# Antibody variants against glycine cleavage system H protein

Target, bacterial glycine cleavage system H protein: MSETKYLETHEWYIVDGESFTVGISDFAQGELGDIVYVTLPEIGQEFSKGDAIVEVEATKTVADAYAPMDCVITEVNSNLETAPELINNDPVGDGWMVKAEIKEMDDSGMTYQQYESFIS

Starting antibody Fv, numbered sequentially along each chain: VH: QVQLVQSGAEVKKPGASVKVSCKGSGYTFTRHFMHWVRQAPGQRLEWIGEINPRRGDTKYNQKFKGRVTLTVDISASTAYMELSSLRSEDTAVYYCARASLFSIDALDIWGQGTLVTVSS VL: DVVMTQSPLSLPVTPGEPASISCRSSQSPPGSNRKPSVNWYLQKPGQSPQLLIYGTSNRASGVPDRFSGSGSGTDFTLKISRVEAEDVGVYYCMQRSDDTFTFGQGTKVEIK

All structures and effects described here are a model's predictions, unverified by measurement.

## CDR-H2

Is the heavy-chain R54K mutant expected to enhance binding to the target?

Prediction: No, it reduces binding. In the starting design, heavy-chain R54 forms a salt bridge with target E8 and rests against target F118. Lysine keeps the charge but lacks arginine's flat end, which may suit that ring better. The mutant cannot be placed reliably on the target, so this explanation is tentative. The start remains the running best.

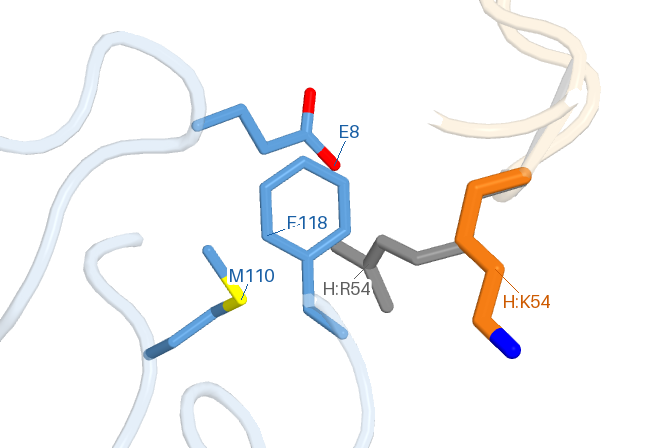
Heavy-chain R54K laid onto the earlier pose, with the old side chain gray, the new one orange and target E8, M110 and F118 blue. Here and below, any dashes link polar atoms that lie close in one sampled model; some don't hold up in repeat predictions, and the text doesn't count them.

Say we engineer heavy-chain R54F into the binder. Gain, loss, or no real change in modelled binding?

Prediction: A large gain. Phenylalanine gives up the salt bridge to target E8 but stays against target F118, suggesting that a flat, nonpolar face matters more here than charge. Elsewhere, heavy-chain R55 gains a hydrogen bond to the backbone of target S108, and light-chain K35 gains a salt bridge with target E55. This mutant becomes the running best.

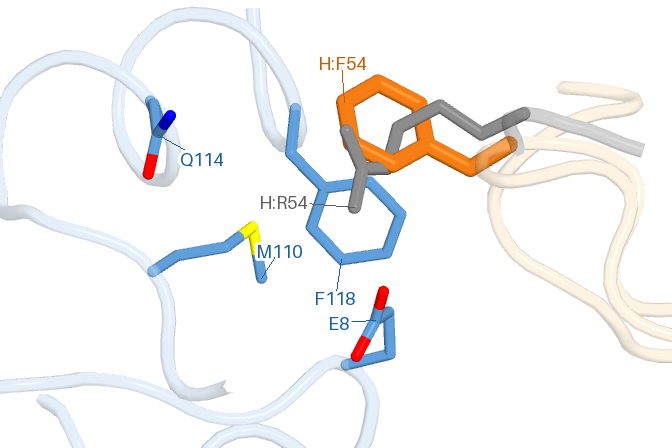
Heavy-chain R54F with target E8, M110, Q114 and F118.

Does heavy-chain R55S push the computed affinity up or down?

Prediction: Down, sharply. In the running best, heavy-chain R55 lies along target E8, pairs with its charge and bonds to the backbone of target S108. Serine, short and neutral, only grazes E8 and probably lacks the reach this position needs. Heavy-chain R31 also loses contact with target F118. Arginine stays.

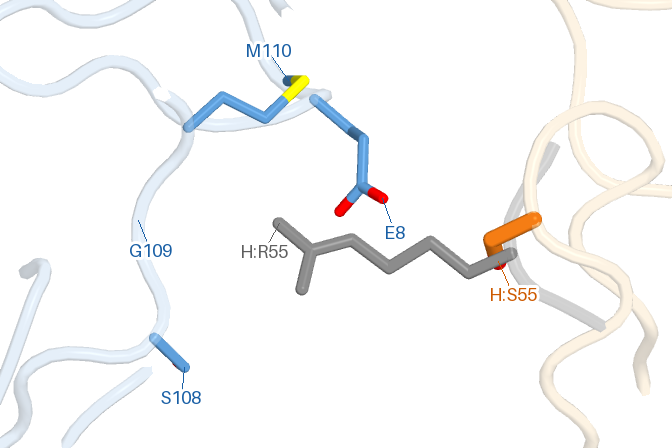
Heavy-chain R55S with target E8, S108, G109 and M110.

## CDR-H3, CDR-H2 and the light-chain framework

Is predicted binding better after heavy-chain I104Q, or not?

Prediction: Not. It is far worse. This CDR-H3 isoleucine nestles against target T9 and Y66, while its backbone hydrogen-bonds to Y66. Glutamine's polar amide is plausibly a poor substitute for that branched hydrocarbon, though no dependable structure of the mutant complex shows what happens. The change is dropped.

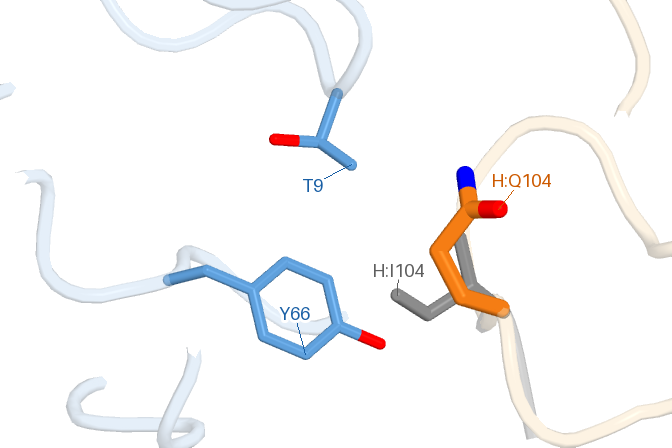
Heavy-chain I104Q with target T9 and Y66.

Does heavy-chain R55K + light-chain Y54L enhance binding in the model?

Prediction: No, it reduces binding. The lysine preserves arginine's contacts with target E8 and S108. Light-chain Y54, a framework residue, hydrogen-bonds to target T61 and the backbone of target V62 and leans on V62, whereas leucine has no hydroxyl and hardly reaches V62.

The heavy chain also loses the R31 contact with target F118, the N52 hydrogen bond to target E8 and the I104 contact with target T9, while its D105 comes near the like charge of target D64. Losing the tyrosine looks the likelier cause, but neither change is tried alone. Neither is kept.

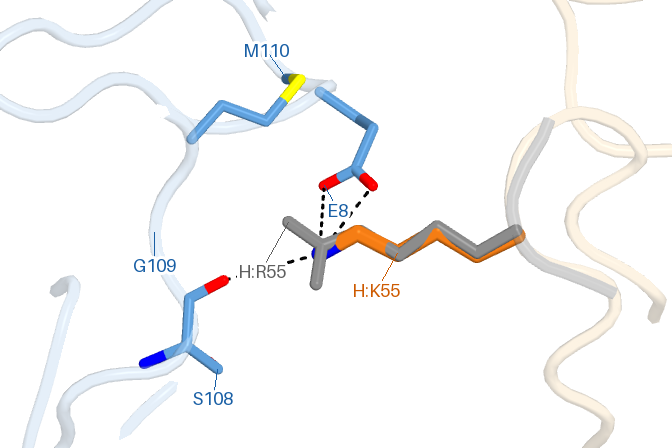
Heavy-chain R55K with target E8, S108, G109 and M110.

Suppose we introduce heavy-chain F54L + heavy-chain F102R. Should we expect a gain, a loss, or no real change in binding?

Prediction: A large loss. Heavy-chain F102 sits among target H10, A28, E31, L32 and A63, with a backbone-to-backbone hydrogen bond to target D64. Arginine would bring a charge into this partly nonpolar site, while leucine removes the ring that meets target F118. Either could hurt, and the mutant's placement is too uncertain to say more. Both phenylalanines stay.

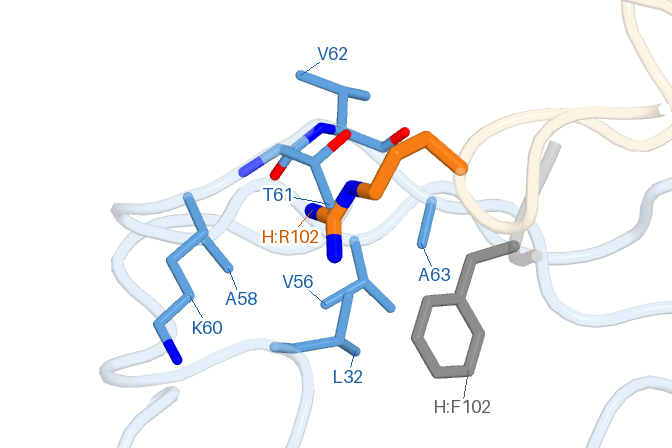
Heavy-chain F102R laid onto the earlier pose, with target residues including L32, T61, V62 and A63.

## Across the heavy-chain loops

Which way does heavy-chain T30K + heavy-chain S103N move the predicted affinity?

Prediction: Up. In CDR-H1, T30 only brushes target F118, whereas the longer lysine lies against it and hydrogen-bonds to the backbone of target S117 and S120. In CDR-H3, S103 skims target V62, D64 and Y66, whereas asparagine bonds to the V62 backbone.

Heavy-chain F33 and N52 also settle against target E8 as heavy-chain R55 stops leaning on it, and heavy-chain F54 picks up target M110. Both new side chains may help by reaching backbone groups, but their shares cannot be separated here. The pair is carried forward in the running best.

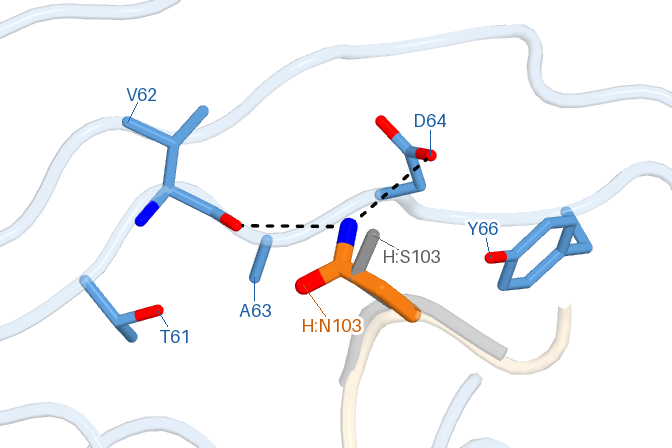
Heavy-chain S103N with target T61, V62, A63, D64 and Y66.

On this background, is modelled binding better after heavy-chain R55S, or not?

Prediction: No, it is worse. Serine again forfeits the salt bridge to target E8 and the hydrogen bond to target S108, and heavy-chain F33 and N52 no longer press against E8. A loss on both backgrounds supports the need for a long side chain here. Arginine is retained.

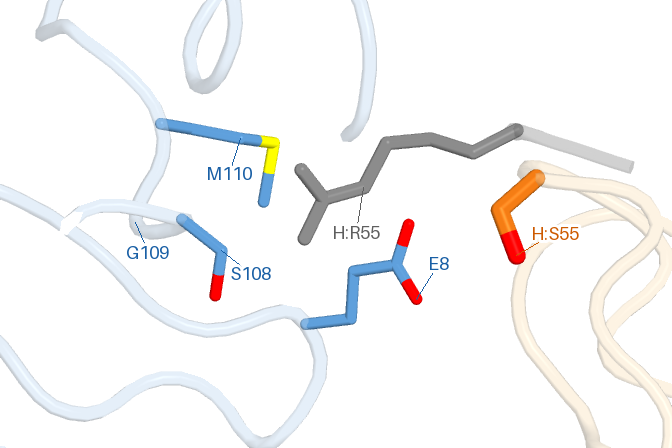
Heavy-chain R55S beside target E8, S108, G109 and M110.

Is the heavy-chain N103W mutant predicted to enhance binding?

Prediction: No, it greatly reduces binding. Tryptophan spreads over target E55, V62, A63 and D64 but loses asparagine's hydrogen bond to the V62 backbone. Covering acidic side chains and a backbone group with a bulky ring probably costs more than the added contact returns. Asparagine stays.

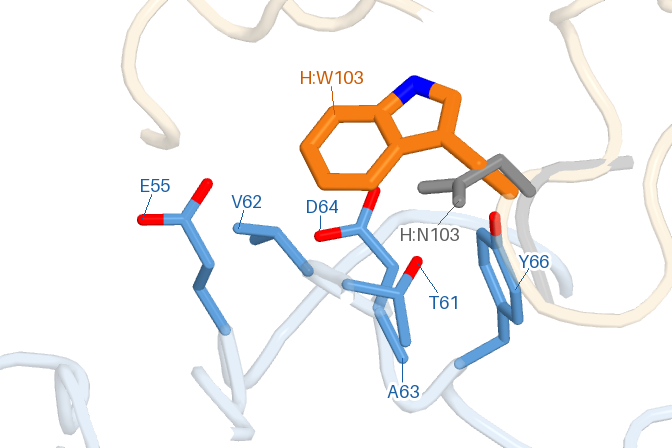
Heavy-chain N103W with target residues including E55, V62, A63 and D64.

## CDR-L1

Say we build light-chain S32H into the binder. Gain, loss, or no real change in computed binding?

Prediction: No real change. The serine touches target E46 and hydrogen-bonds to its backbone, while histidine makes no lasting contact with the target. The serine's contacts apparently contribute little, perhaps because water replaces them easily. The running best is unchanged.

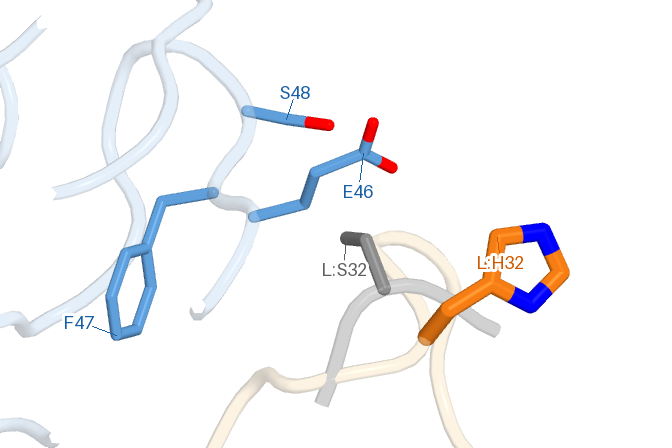
Light-chain S32H with target E46, F47 and S48.

Would you expect light-chain S32D to push affinity up or down?

Prediction: Neither direction, it seems. Aspartate likewise gives up the contacts with target E46 and finds no stable replacement. That such different side chains fare alike suggests a tolerant position. Serine is kept.

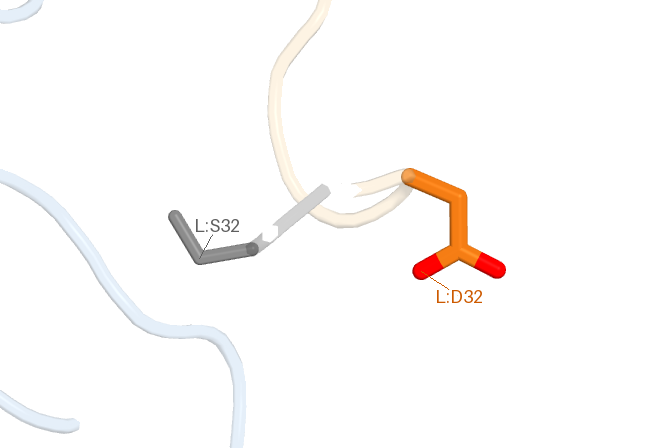
Light-chain S32D, with the old binder laid onto the new pose and no target residue near enough to draw.

## Around target E8 and F118

Is predicted binding better after heavy-chain K30N, or not?

Prediction: Not. It is worse. Asparagine scarcely meets target F118 and misses the backbone of target S117 and S120. Heavy-chain F33 also slips off target E8, while heavy-chain R55 settles back against it. Because this mutant alters position 30 alone, it suggests that lysine's reach, and perhaps its charge, matters in its own right. Lysine stays.

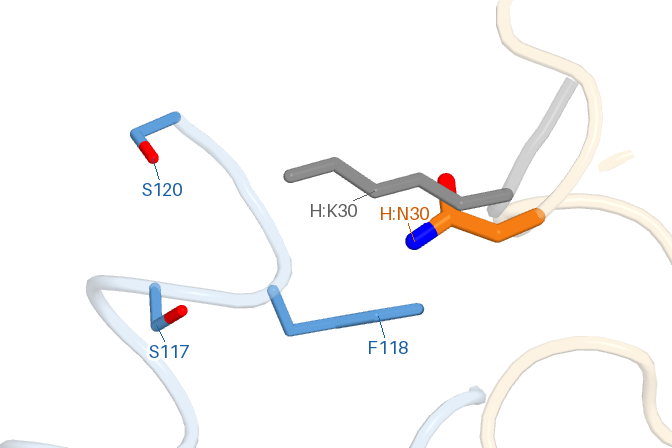
Heavy-chain K30N with target S117, F118 and S120.

Does the heavy-chain N52Y mutant enhance modelled binding?

Prediction: No, it reduces binding severely. This CDR-H2 asparagine touches target E8 and hydrogen-bonds to it. Tyrosine bonds to the E8 backbone instead and lies against both E8 and target F118. Meanwhile, heavy-chain D57 comes close to the like charge of E8, and light-chain R96 loses its hydrogen bond to the backbone of target G50. The rigid ring may shift the antibody into a poorer fit. The change is dropped.

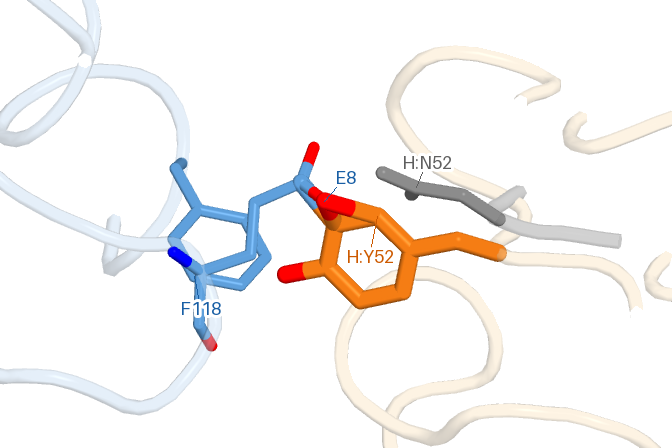
Heavy-chain N52Y with target E8 and F118.

Say we engineer heavy-chain N52R instead. Gain, loss, or no real change in predicted binding?

Prediction: Gain. Arginine gives up asparagine's hydrogen bond and makes only glancing contact with target E8. Heavy-chain F33 gains contact with target T9, and heavy-chain R55 lies against target E8 and M110 but loses its salt bridge. Extra positive charge near E8 may help, but the contacts do not clearly explain the result. This mutant becomes the running best.

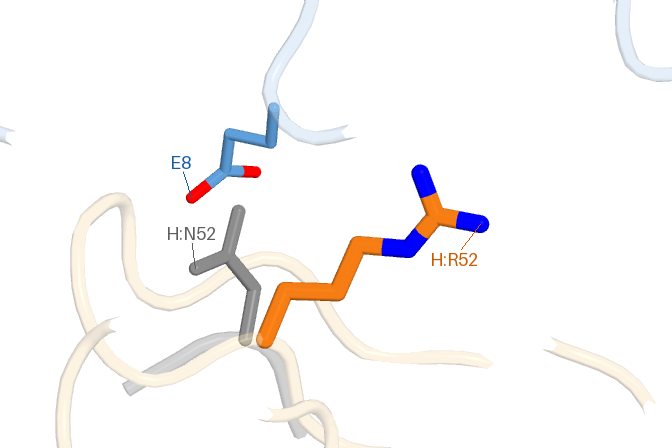
Heavy-chain N52R with target E8.

## The whole interface

The best design overall carries heavy-chain T30K + N52R + R54F + S103N and is predicted to bind far better than the start.

Its sequence: VH: QVQLVQSGAEVKKPGASVKVSCKGSGYTFKRHFMHWVRQAPGQRLEWIGEIRPFRGDTKYNQKFKGRVTLTVDISASTAYMELSSLRSEDTAVYYCARASLFNIDALDIWGQGTLVTVSS VL: DVVMTQSPLSLPVTPGEPASISCRSSQSPPGSNRKPSVNWYLQKPGQSPQLLIYGTSNRASGVPDRFSGSGSGTDFTLKISRVEAEDVGVYYCMQRSDDTFTFGQGTKVEIK

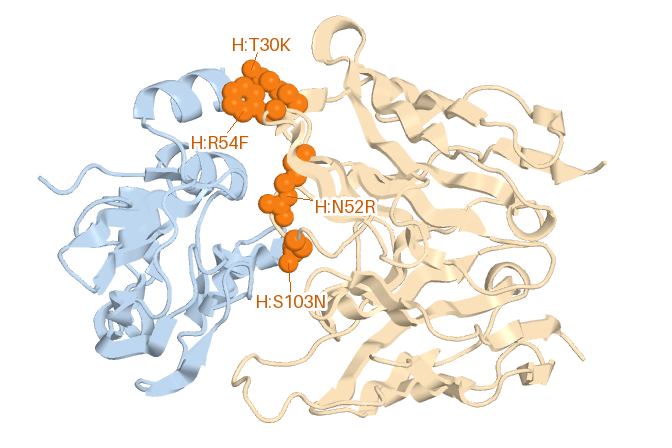
The final complex, with the target pale blue, the binder pale orange and the side chains that differ from the start as orange spheres.

In CDR-H3, the predictions favor a small polar residue between nonpolar ones: heavy-chain F102 among target H10, A28, L32 and A63, heavy-chain N103 bonded to the backbone of target V62, and heavy-chain I104 against target T9 and Y66. Light-chain Y54 adds hydrogen bonds to target T61 and V62. The cases for that tyrosine and for F102 rest on contacts and paired changes.

Near target F118, the model prefers an aromatic ring at heavy-chain 54 and, at heavy-chain 30, a lysine long enough to reach the target's C-terminal backbone. Around target E8, it favors long, positive side chains, with arginine at both heavy-chain 52 and 55. Light-chain 32 appears to have room for variation.

On the heavy chain, the predictions argue against bulky rings at 52 and 103, short side chains at 30 and 55, lysine at 54 and a polar amide at 104. Touching more of the target does not by itself improve predicted binding.